# Shaping a minibinder for an Arm DNA-binding domain

The target is an Arm DNA-binding domain-containing protein from Bacteroidota.

Target sequence: MKTQNCTFGVIFYLKKQKTTAQGTAPIYARVTVNGKRTEISVKRSVAVLGWDAKKGLAKGSREETAELNRFLARFKAKIIDAYQELVLSGNTVDGAVIRERVTGSAQSGRTLGSLELQLKSGDFLCC

Starting minibinder: NSSRFSLRPLQIYYNIIRNAFLNGEISREEFRDYIEEYFEEYREYLREEQQEQQDEQEQQEVEEAFRALRALFRENAEILAAAAQ

Modelled complex:
Amino acid sequence: MKTQNCTFGVIFYLKKQKTTAQGTAPIYARVTVNGKRTEISVKRSVAVLGWDAKKGLAKGSREETAELNRFLARFKAKIIDAYQELVLSGNTVDGAVIRERVTGSAQSGRTLGSLELQLKSGDFLCC
Amino acid sequence: NSSRFSLRPLQIYYNIIRNAFLNGEISREEFRDYIEEYFEEYREYLREEQQEQQDEQEQQEVEEAFRALRALFRENAEILAAAAQ
């Protein structure tokens, strides 16, 4: 039972149940808050053989791969930003609320991408 | 496959990895890594479903899913043993 600390984690994974006959699978983010998992569709797909599950990113140095990995980094930053705003505002931190802020308020032009380096790790202690 | 424990979508993933190995598109070590990740992730899925056991029918479906996973593991072991020769 958690008393004064909470956990927060974000990983990317392939939803293997949705693998196509062409060998692609959609990418999802798994947001874990205090052990409770929430899934967020990244709305991108990748070849299953081109995915590095240990690193949670696409393999290789091709430009298309690099662009996808940059997109994933920005997507992760949006998740972290939403989490941090909930913590700072004193609101209940819940993966479903994070998902809604990331997907429902698609005001993507005003991301905190420039603050990405300050939030390199997705691991925070919370409430 | 009217249950959330259907293995059909996961079978497509497995077949892609297996065929890639048999066609020489990925190495034996890559094949092992993909298969280990597949089994580990699927075991986690089944473990979560088993924690929410609700009735005899769902428990039986979970047990059938475990049997299917074990059969795939046995087939994978045979493929690896054949490739070692």

Every structure and binding outcome here is predicted from a modeled interface, not measured.

## Helix 1 and the target loop around Q17

What happens when the binder takes P9G/I12H, both in helix 1? The mutant ranks lower than the starting design, which remains the reference, the best design so far and the base for each new mutant. In the reference, binder P9 rests against target Q17 and binder I12 against target T19. The mutant cannot be placed reliably on the target, so its contacts are unknown, and neither substitution can yet be blamed alone.

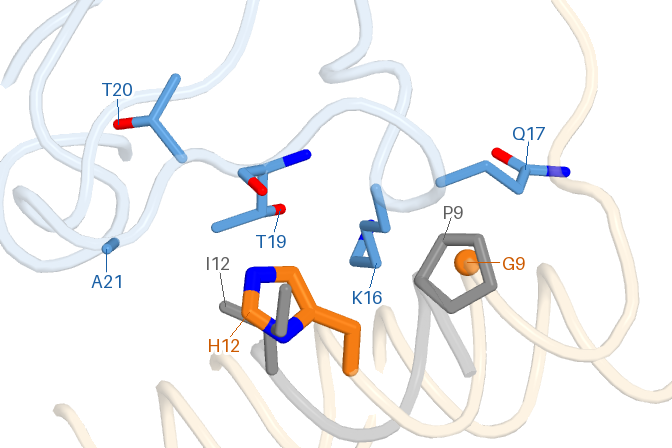
P9G/I12H laid onto the reference pose, with old side chains gray, new ones orange, and target K16, Q17, T19, T20 and A21 blue. In every panel, a dashed line is a polar contact in that particular model; the text goes by what most predictions agree on, which may be fewer bonds.

How does I12H fare when paired with a helix 2 substitution, as I12H/E41D? It ranks about level with the reference and is not kept. A more polar ring replaces the isoleucine beside target T19, and the acid that formed a salt bridge with target K16 becomes shorter. The pose is again uncertain, so contacts cannot explain the tie.

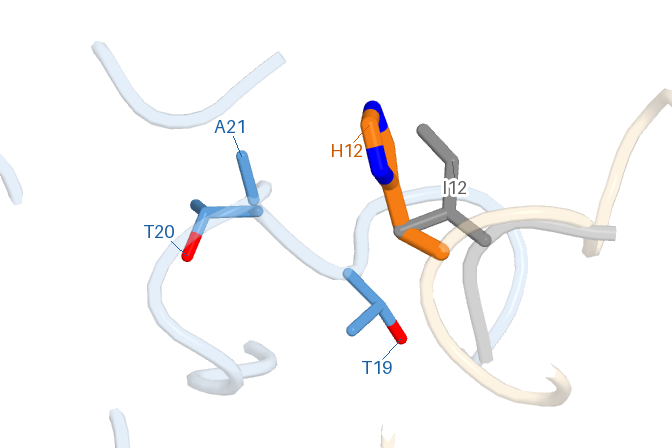
Binder I12H near target T19, T20 and A21.

What about P9G/I16T? This pair is a predicted loss. Binder I16 lies against target G23 and L49, a nonpolar patch that the smaller, more polar threonine may suit less well. That is only an inference, since the mutant has no dependable pose and also carries the glycine.

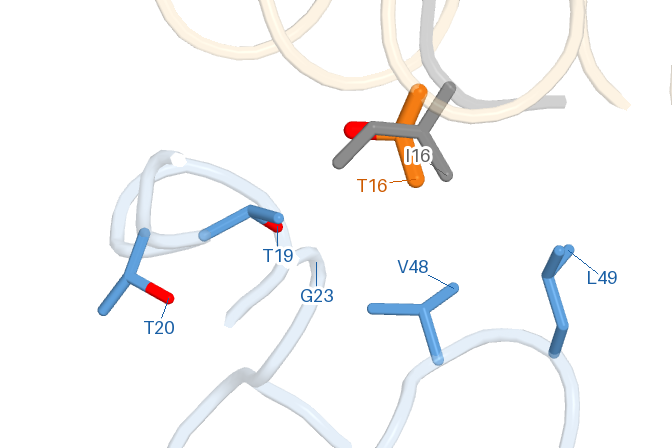
Binder I16T with target T19, T20, G23, V48 and L49.

What does P9G do by itself? It too is expected to give a weaker binder. Glycine removes the ring that met target Q17, and the complex has no clear modeled arrangement. In this background P9G is enough to lower the ranking, so the earlier losses need not have come from I12H or I16T.

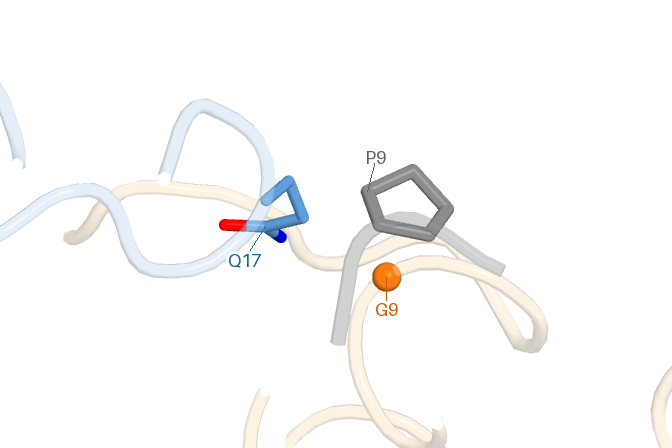
Binder P9G laid onto the reference pose beside target Q17.

## Binder Y13 and helix 2

How does the binder respond to Y13T/D33H, a substitution in each helix? It ranks lower. Binder Y13 nestles among target K16, T19 and V48, whereas binder D33 only grazes target K54. Losing the broad aromatic ring seems the likelier cause, but the substitutions come together and the new contacts cannot be read with confidence.

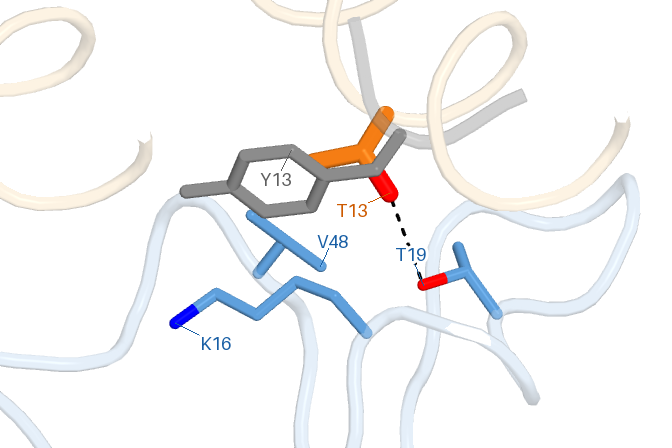
Binder Y13T among target K16, T19 and V48.

Does removing a charge from helix 2 with E30Q matter? The ranking is essentially unchanged, and the reference stays. Glutamate and glutamine alike make only glancing contact with target K59. Elsewhere, binder Y34 loses its hydrogen bond to the backbone of target L49, apparently at little cost.

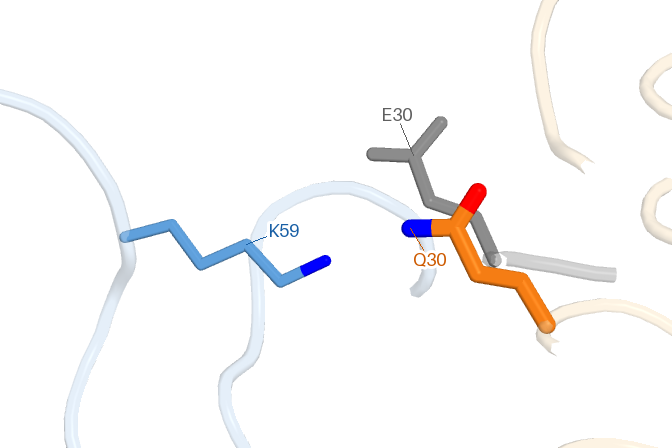
Binder E30Q next to target K59.

What if Y13D puts an acid in helix 1? The result is a predicted loss. An aspartate could in principle pair with target K16, but it lacks the surface that tyrosine presents to that lysine and to target T19 and V48. No trustworthy pose emerges, so lost packing remains a likely explanation only.

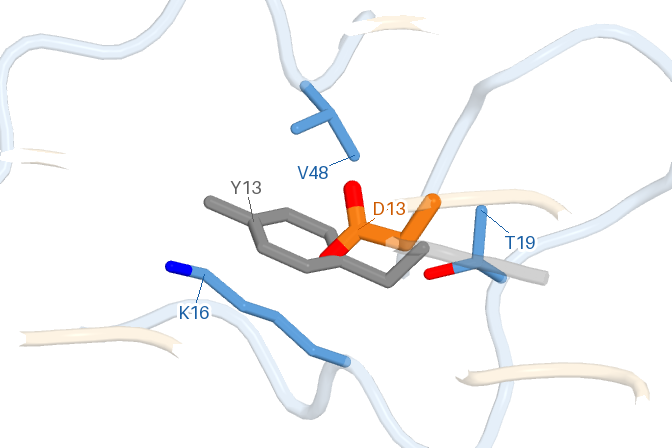
Binder Y13D with target K16, T19 and V48.

What comes of Y42F, which removes a hydroxyl from helix 2? It brings a large predicted gain and becomes the reference. Neither tyrosine nor phenylalanine holds a consistent contact with the target here, and the differences appear elsewhere. Binder I12 now reaches target T20, binder Y34 hydrogen-bonds to the backbone of target W51, and binder E41 meets target K15, while binder E37 leaves target A53. The more hydrophobic ring may adjust how the helices sit together, improving the face they offer.

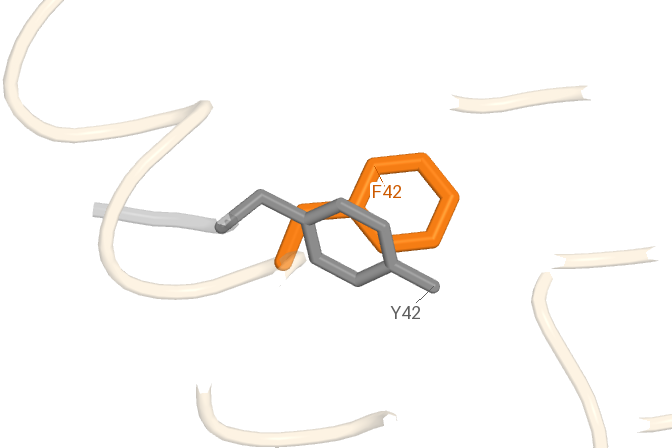
Binder Y42F, with no target residue close enough to be drawn.

## Both helices around target K16 and Q17

How does P9G fare with F42 in place? It ranks far lower than the new reference. Binder P9 now lies along target Q17, K18 and T19, and with glycine there the binder finds no well-defined position. Proline restricts the backbone while glycine frees it, so this background may depend on the ring for both shape and contact.

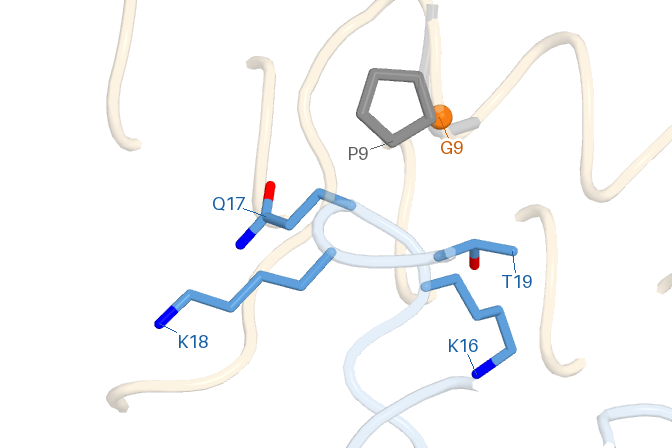
Binder P9G laid onto the reference pose near target K16, Q17, K18 and T19.

What follows from E41D/R47L, both in helix 2? The mutant is expected to be a stronger binder, and both substitutions join Y42F in the reference. Binder D41 keeps the packing and salt bridge with target K16, but gives up glutamate's contact with target K15 and its hydrogen bonds to the backbone of target K16 and Q17. Binder position 47 has no lasting contact as arginine or leucine. The contacts do not explain the gain, and neither substitution can take sole credit.

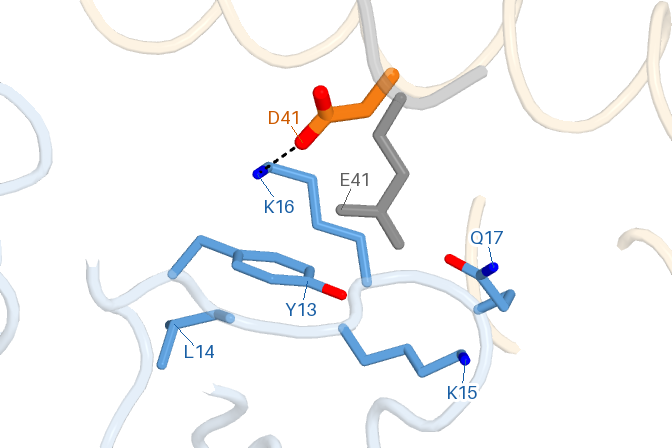
Binder E41D beside target Y13, L14, K15, K16 and Q17.

What is the effect of trimming the binder's side chain to a methyl with Y13A? A large predicted loss follows. Alanine still touches target K16 and T19 but no longer reaches target V48, and binder E37 stops packing against target K16. Alanine favors helices, so missing bulk is a likelier cause than a disrupted helix. That reading also fits the mutants carrying threonine and aspartate here.

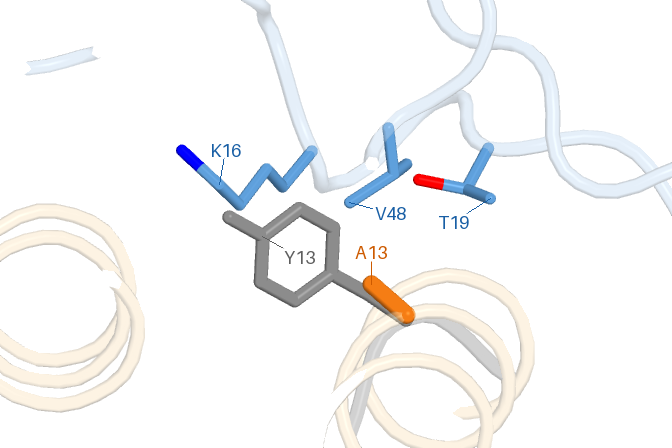
Binder Y13A facing target K16, T19 and V48.

Where does Y45F, in helix 2, land? It ranks about the same as the reference and is not carried forward. Either ring leans on target Q17, which suggests that the aromatic surface supplies this contact and the hydroxyl adds little.

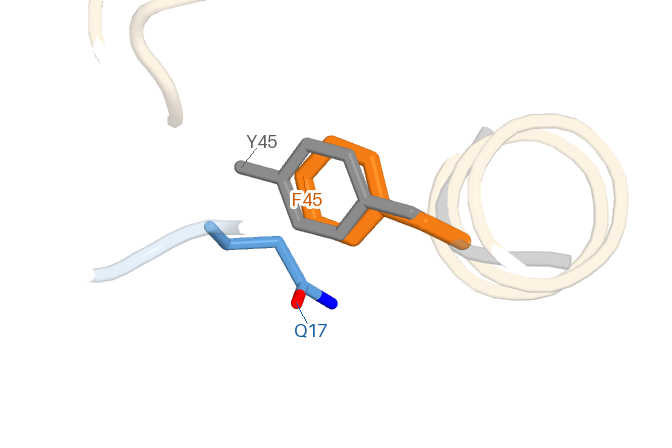
Binder Y45F beside target Q17.

What does the charged substitution P9D do? It is expected to make a much weaker binder. Aspartate retains proline's contact with target Q17 but not those with target K18 and T19. Binder L10, I12 and D33 also lose their packing on target K16, T20 and K54, respectively, while binder E37 picks up target A53. Such scattered changes suggest that the binder shifts as a whole, and the nearby target lysines give the new acid no salt bridge in return.

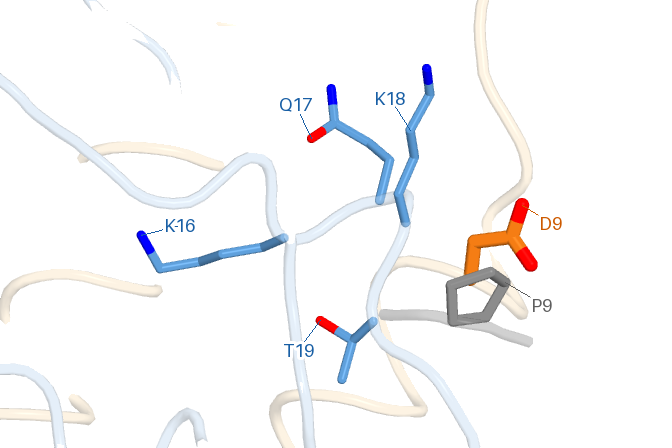
Binder P9D with target K16, Q17, K18 and T19.

## Position 37 in helix 2

How does an aromatic ring do at this binder position, as E37Y? The mutant ranks far lower. Binder E37 both lies against target K16 and pairs with its positive charge. Tyrosine is neutral and bulkier, so it cannot supply the salt bridge and may fit poorly, although the modeled complex is too uncertain to show where it goes.

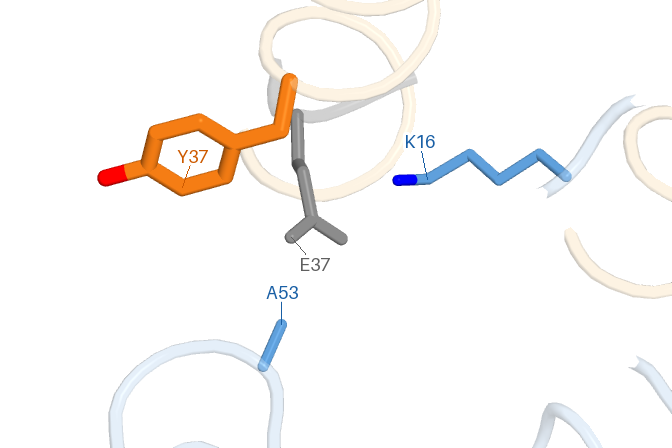
Binder E37Y near target K16 and A53.

And what of E37D, which shortens the acid by a methylene? This is also a large predicted loss. The salt bridge to target K16 survives, but the side chain now packs against target A53 in place of that lysine. Over in helix 1, binder P9 loses target K18 and T19, and binder I12 loses target T20. Taken with E37Y, this suggests that charge alone is insufficient and that glutamate's length and shape help seat the binder.

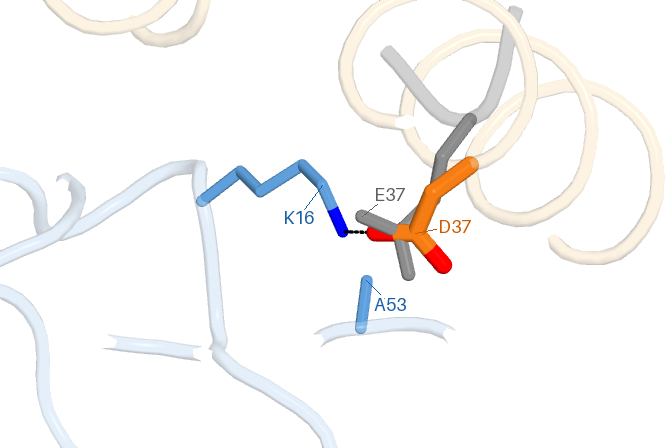
Binder E37D near target K16 and A53.

## The start of helix 1 and the preceding loop

What does P9G do in a reference carrying E41D/Y42F/R47L? Here it ranks higher and becomes the new reference. Proline sat against target Q17, K18 and T19, whereas glycine only brushes target K16, Q17 and T19, so added contact does not account for the gain.

The background in which P9G ranked far lower differs from this one only by E41D/R47L. That pair may change how the binder sits against the target loop, so that a small, flexible residue becomes useful where aspartate still is not.

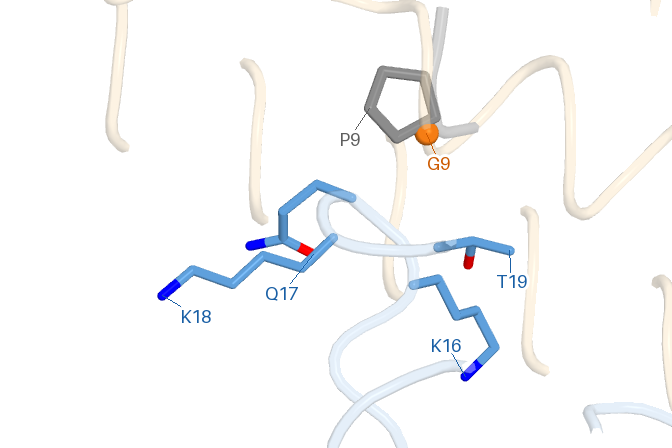
Binder P9G beside target K16, Q17, K18 and T19.

What happens with F5R, in the binder loop ahead of helix 1? The mutant is expected to be a far weaker binder and is set aside. Binder F5 has no persistent contact with the target, while arginine just skims target Q17. Binder S6 also gains contact with target Q17, and binder E30 forms a salt bridge with target K59. These additions leave the loss unexplained; perhaps phenylalanine supports the binder's own structure in a way a charged side chain cannot.

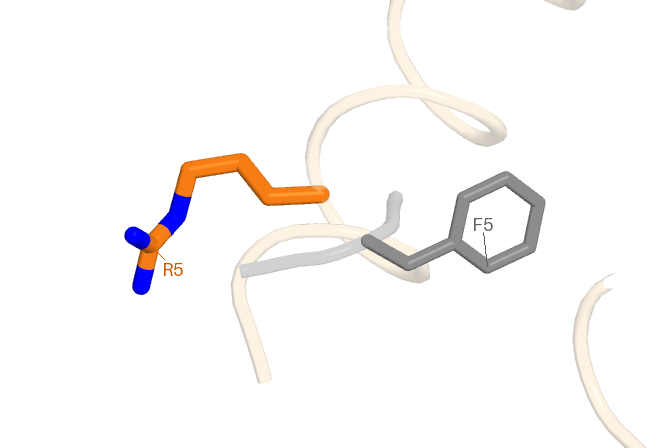
Binder F5R, with the old binder laid onto the new pose and no target residue close enough to be drawn.

## The whole interface

The best design overall carries P9G/E41D/Y42F/R47L. It ranks far higher than the starting design, and its interface is modeled with confidence.

Final sequence: NSSRFSLRGLQIYYNIIRNAFLNGEISREEFRDYIEEYFEDFREYLLEEQQEQQDEQEQQEVEEAFRALRALFRENAEILAAAAQ

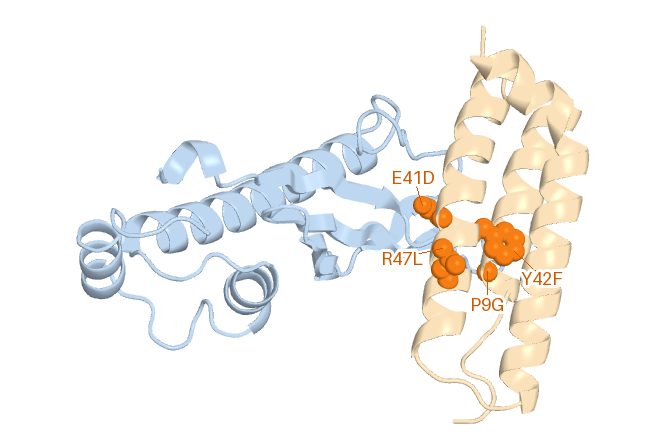
The whole final complex, with the target pale blue, the binder pale orange, and the side chains changed by P9G/E41D/Y42F/R47L as orange spheres.

The predictions favor a binder that surrounds target K16 with both nonpolar surface and negative charge. The clearest preferences are for a large aromatic residue at binder position 13, spanning target K16, T19 and V48, and for glutamate at binder position 37. Binder position 41 supplies another acid, and either glutamate or aspartate can form its salt bridge.

Around that center, hydrophobic binder residues L10, I12, I16 and A20 cover the target loops that include Q17, T19, T20, G23, V48 and L49. In helix 2, binder D33 and E44 pair with target K54 and R37, respectively, and binder Y34 hydrogen-bonds to target K59, though no mutant tests these residues singly. Either tyrosine or phenylalanine serves at binder position 45. Binder E48 sits near the like charge of target E39, a possible liability that remains untested.

Away from direct contact, the predictions favor phenylalanine at binder positions 5 and 42. They disfavor shrinking binder Y13, shortening binder E37 or making it aromatic, and placing aspartate at binder position 9 or arginine at position 5. Glycine at binder position 9 is favored only once E41D/R47L has joined Y42F; in the earlier backgrounds, the predictions prefer proline.